The binder, a 71-residue pair of helices, lies along a largely nonpolar helical surface of an anti-sigma factor RsgI-like middle domain-containing protein from Clostridium carboxidivorans.

Target: MNVYVDNERNIPNIGEEYEGLLTKKGTISSNLFKYAAACLIFFMILSGGSAYAYYTPVSTIVVNINPSLEMKLNRWDRVIDVKPLNEDGVKLLKEINIKNDVVDKALMEILERSEKDKFINEDYTKENKIVTLNIEGKKDVDLSGFKKEIDKEKLNLRIDKNGTVIFNKTNSDKIIMLKIKR

Starting binder: SYEEFKRIVRRLFLFFIRMFRFAISYLEEFVRESAELGEEDSPEARIAKALIRTARQLISEIKEDIRELDQ

The covered surface runs from target L21 to S50, through L32, Y35, C39 and F42. The structures and the effects of every mutation are computed, not measured. Each round mutates the reference, the best binder so far, and is compared with it.

## Round 1

Modeling suggests that, with M19F+E33Q+S60A, the binder gains affinity. In helix 1, M19 reaches only target C39, whereas F19 also meets the aromatic F42 and F43. Q33 settles against target R75, and position 60 has no lasting contact. Broader packing may help, though no mutation is isolated. All three carry forward.

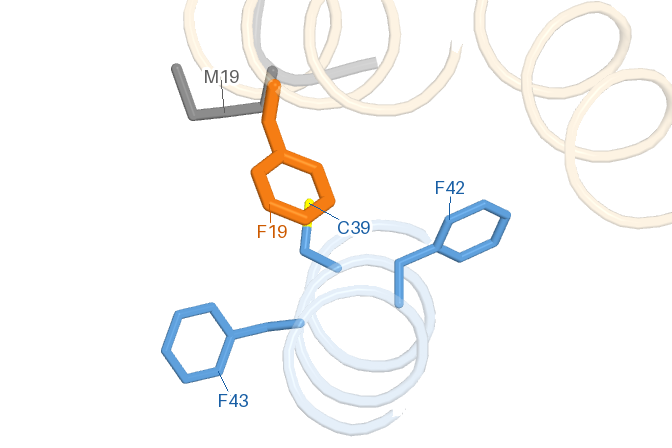
M19F beside target C39, F42 and F43, with the old side chain gray, the new orange and the target blue. Only one of the repeated predictions is pictured each time, with dashes for its possible hydrogen bonds; the description keeps to bonds found in a majority of the models.

## Round 2

Variant A23I+L37I shows a predicted loss in affinity. I37 keeps the contact with target V58. The bulkier I23 presses on target F42 and L46, while binder L27 loses L46, which may reflect crowding. The reference stands.

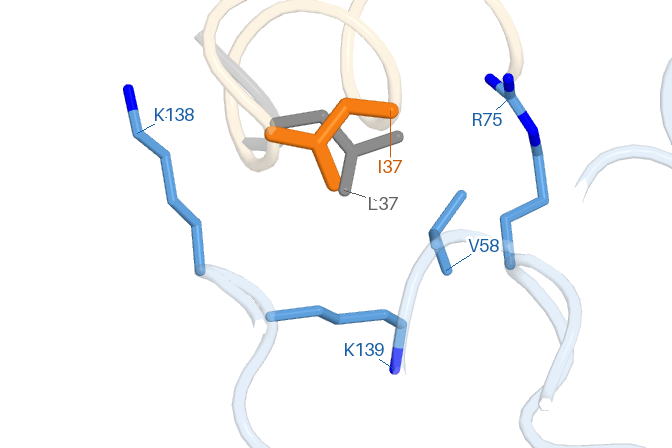
L37I with target V58, R75, K138 and K139.

## Round 3

In the modeled complex, Y2L+F5Q+E44I is predicted to bind about as favorably as the reference, which is retained. Q5 gives up the packing of F5 on target K25 and I28, and positions 2 and 44 lose faint contacts. The start of helix 1 seems to contribute little.

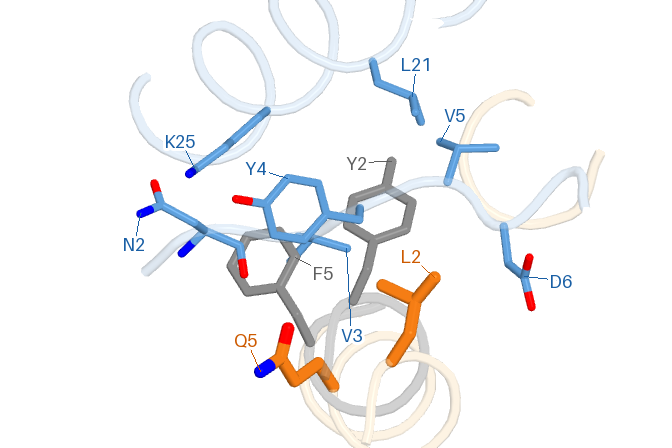
F5Q and Y2L near target N2 through D6, L21 and K25.

## Round 4

With F16I+D65G, predicted binding suffers severely. In the reference, F16 spans target L32, Y35, A36 and C39, and D65 hydrogen-bonds to target N31 and Y35. Isoleucine lacks the ring, and glycine removes the carboxylate and can weaken helix 2. The variant has no reliable pose to inspect and is dropped.

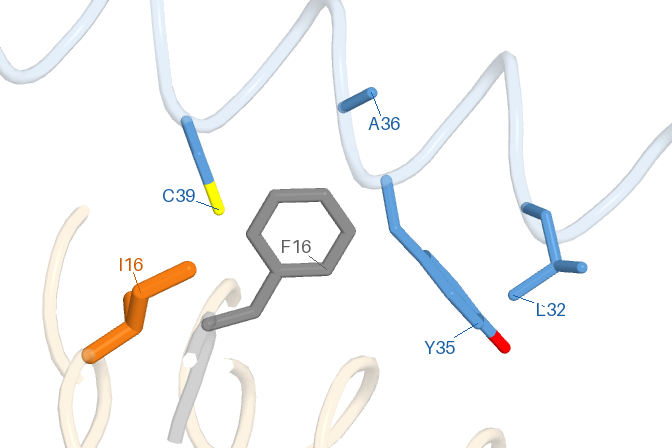
F16I with target L32, Y35, A36 and C39.

## Round 5

Consider Y26H+E64Q, which is expected to improve binding. H26 keeps the hydrogen bond to target S50 but sheds the tyrosine's packing on L46. Position 64 loses a charge away from any steady contact. These contacts do not explain the gain. Both mutations join the reference.

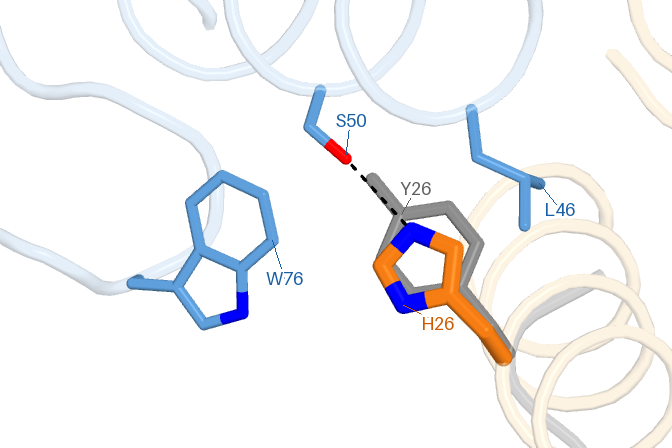
Y26H with target L46, S50 and W76.

## Round 6

Modeling suggests that F16L+L27Y+Q33D costs the binder much of its affinity. L16 holds target Y35 and C39 but loses A36, and D33 only grazes target R75. Y27 adds a hydrogen bond to the backbone of target L46, while binder H26 loses its bond to S50. The variant is discarded. As in round 4, losing the ring at 16 is a plausible cause.

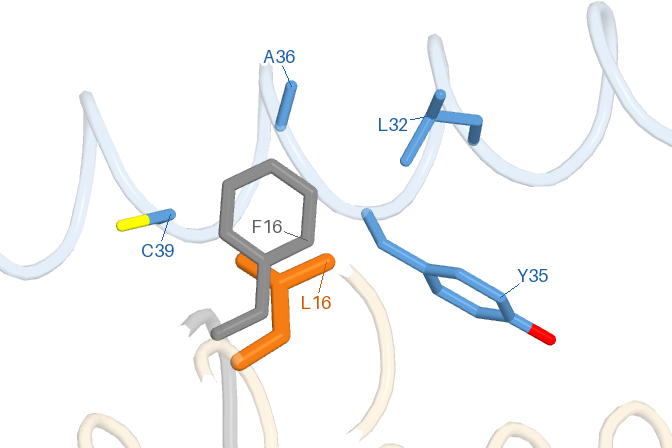
F16L with target L32, Y35, A36 and C39.

## Round 7

Variant I8T+V9A+F19M shows essentially no change in computed affinity and is not kept. Position 8 has no steady partner, A9 loosens from target I28 and L32, and M19 keeps target C39 and F43 without F42. This reversal casts doubt on M19F as the source of the first round's gain.

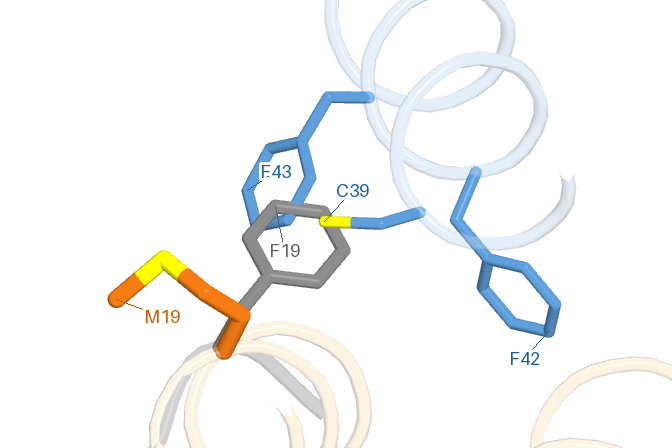
F19M with target C39, F42 and F43.

## Round 8

In the modeled complex, L27S+E44P is predicted to bind more favorably than the reference, and replaces it. The small S27 nearly lets go of target L46, while P44, early in helix 2, packs against target Y52. Binder F30 gains target Y52 and A53, and binder A23 gains F42. The pair may let this end of the binder sit closer.

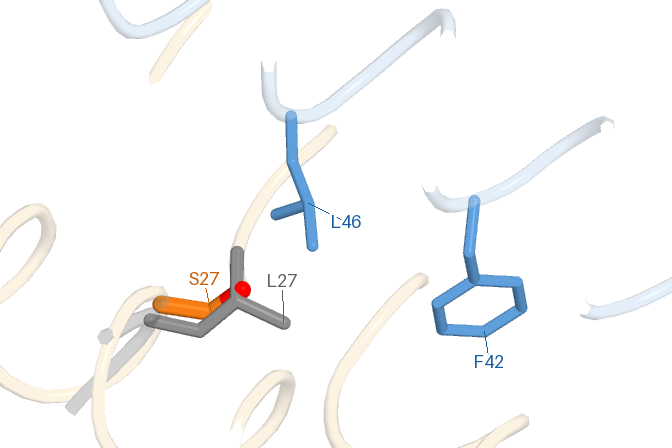
L27S with target F42 and L46.

## Round 9

With V9K+A23W+H26T, predicted binding falls sharply, and the variant is dropped. K9 brings a charge to a nonpolar patch, keeping target L32 but losing I28. W23 puts a large ring against target F42 and L46, and T26 loses the bond to target S50. Any could be responsible, though enlarging position 23 also accompanies the loss in round 2.

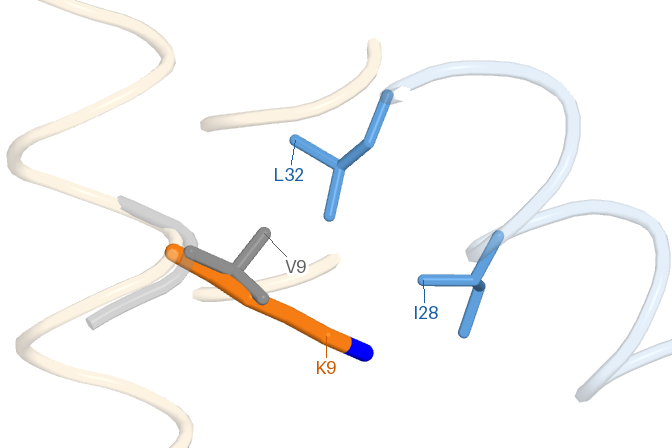
V9K with target I28 and L32.

## Round 10

Consider Y2R+F16W+L69S, which is expected to leave binding much as it is. W16 keeps target Y35, A36 and C39 and adds L32, suggesting room for a larger aromatic. R2 releases target L21 and K25, and S69 loses a glancing contact with I28. The reference stays.

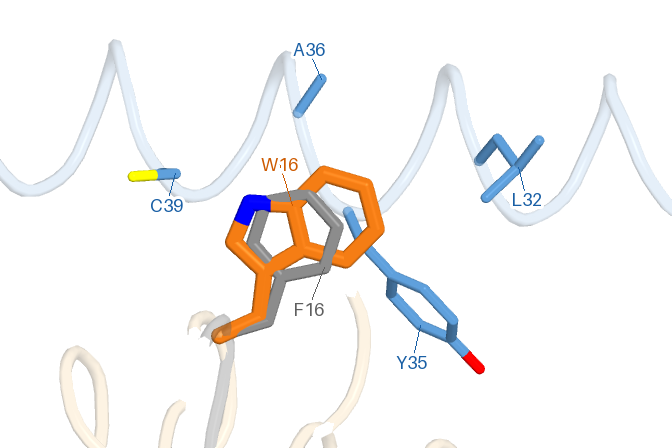
F16W with target L32, Y35, A36 and C39, the old binder laid onto the new pose.

## Round 11

Modeling suggests that the binder retains its affinity with F5D+I62L. D5 loses target I28 and only brushes K25, so the opposite charges form no salt bridge. L62 preserves packing on target Y35 and adds a backbone hydrogen bond to it. Neither mutation is adopted.

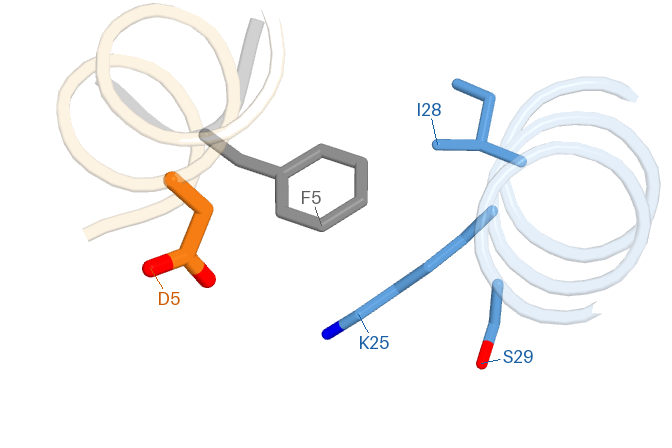
F5D with target K25, I28 and S29.

## Round 12

Variant Y2F+E36K+L58P shows a predicted loss in affinity and is set aside. F2 loosens from target L21 and K25. K36 loses the glutamate's faint contacts with target K138, K139 and D140. P58 loses target Y35, and nearby binder T54 loses F42. Proline within helix 2 may distort it, although the charge reversal at 36 could also matter.

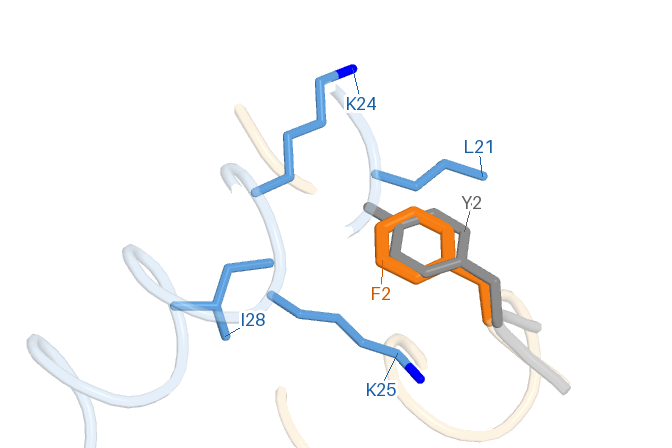
Y2F with target L21, K24, K25 and I28.

## Round 13

In complex with the target, F19A+L51A is predicted to bind about as favorably as the reference, which stands. A19 loses target F42 and F43 and scarcely reaches C39, while A51 loses target I45 and only skims F42. Binder F22 and H26 pick up target L46, perhaps compensating. Neither large side chain appears essential.

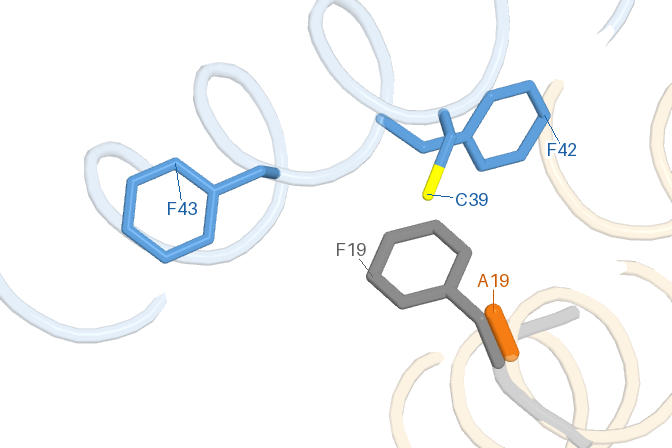
F19A with target C39, F42 and F43.

## Round 14

With F13W+E61W, predicted binding is largely unaffected. W13 adds target I28 to L32 and Y35. W61 gives up the salt bridge to target K34, still packs on Y35 and gains a backbone hydrogen bond to it. The added bulk brings no evident benefit and is not kept.

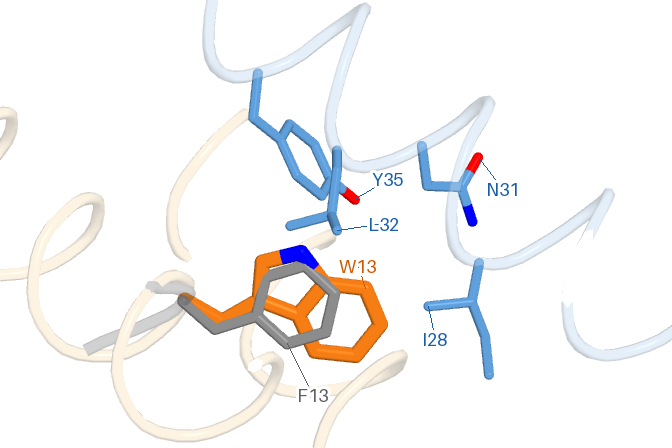
F13W with target I28, N31, L32 and Y35.

## Round 15

Consider V9A+F19L+I62A, which is expected to leave affinity about level. A9 again slackens against target I28 and L32, L19 retains only target C39, and A62 still meets target Y35. Binder F13, F16 and F20 gain target I28, L32 and Y35 respectively, possibly offsetting the trimming. The reference is unchanged.

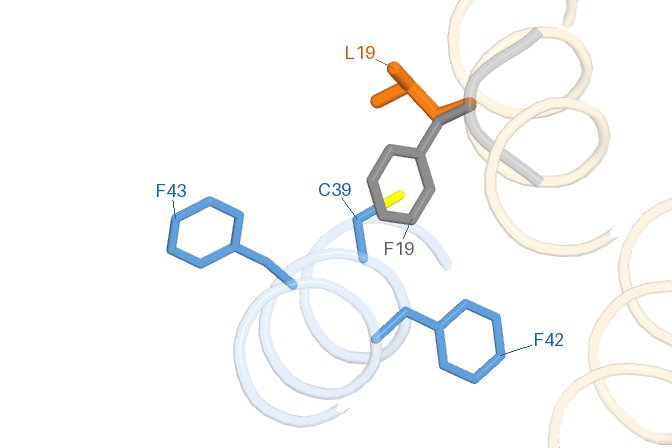
F19L with target C39, F42 and F43.

## Round 16

Modeling suggests that affinity holds steady with F19H+F20M+L58N. H19 keeps only a slight touch on target C39, and the polar N58 loosens from target Y35. The flexible, nonpolar M20 keeps target C39 and F42 and trades A38 for Y35, so a ring seems optional here. None is carried forward.

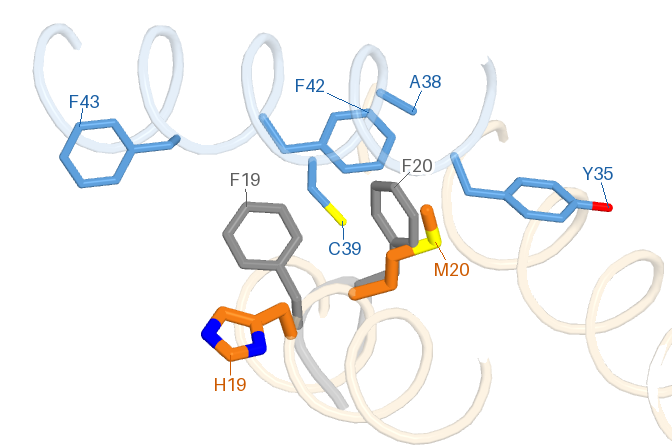
F20M and F19H with target Y35, A38, C39, F42 and F43.

## Round 17

Variant P44T+L58F shows no appreciable change in computed affinity and is not adopted. F58 adds target A38 to Y35. T44 still packs on target Y52, though binder F30 loses Y52 and A53. Neither the proline nor those F30 contacts therefore seems necessary for the gain in round 8.

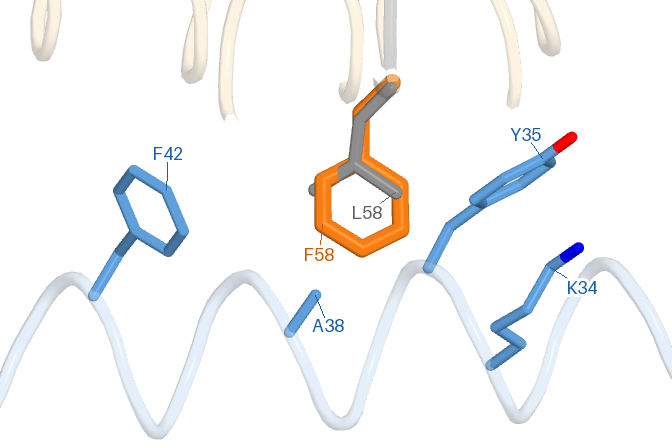
L58F with target K34, Y35, A38 and F42.

## Round 18

In the modeled complex, F16W+T54V+E61V is expected to bind about as favorably as the reference, which remains. W16 again adds target L32, and V54 packs on target F42 as the similarly shaped threonine does. V61 keeps target Y35 without the salt bridge to K34, which again looks dispensable.

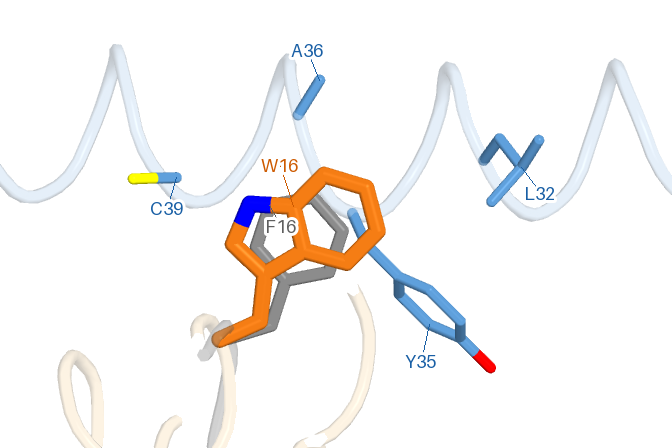
F16W with target L32, Y35, A36 and C39.

## The resulting binder

The best design is the round 8 variant, carrying M19F+Y26H+L27S+E33Q+E44P+S60A+E64Q. It is predicted to bind far better than the starting binder, with a confidently modeled interface.

Final binder: SYEEFKRIVRRLFLFFIRFFRFAISHSEEFVRQSAELGEEDSPPARIAKALIRTARQLIAEIKQDIRELDQ

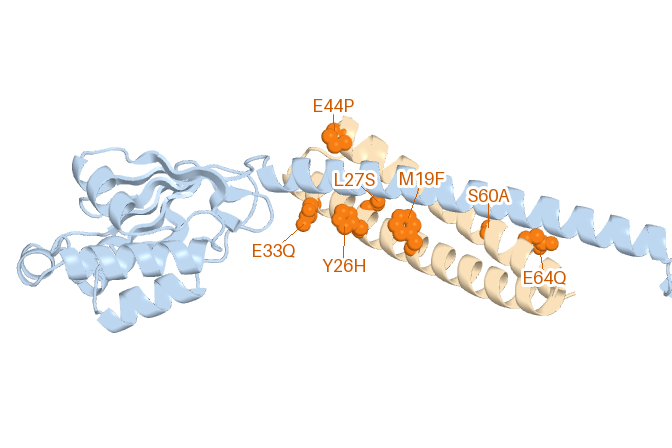
The final complex, target pale blue and binder pale orange, with side chains that differ from the start as orange spheres.

## What the target favors

The predictions favor a nonpolar face against target L32, Y35, C39 and F42, with a large aromatic, phenylalanine or tryptophan, at binder position 16. Flanking it, position 13 takes either of those rings, and position 20 phenylalanine or methionine. Polar contacts border this core: H26 with target S50, and D65 with target N31 and Y35. Both are worth preserving, although each is lost only alongside other mutations. The best design also has small residues at 23 and 27, glutamine at 33, and proline at 44 against target Y52, where threonine also serves.

Binder positions 2, 5, 19, 51, 61 and 62 tolerate substitution, and extra contacts alone do not ensure better predicted affinity. The features to avoid, each inferred from combined mutations, are an aliphatic residue at 16, bulk at 23, lysine at 9, and proline at 58 or glycine at 65 within helix 2.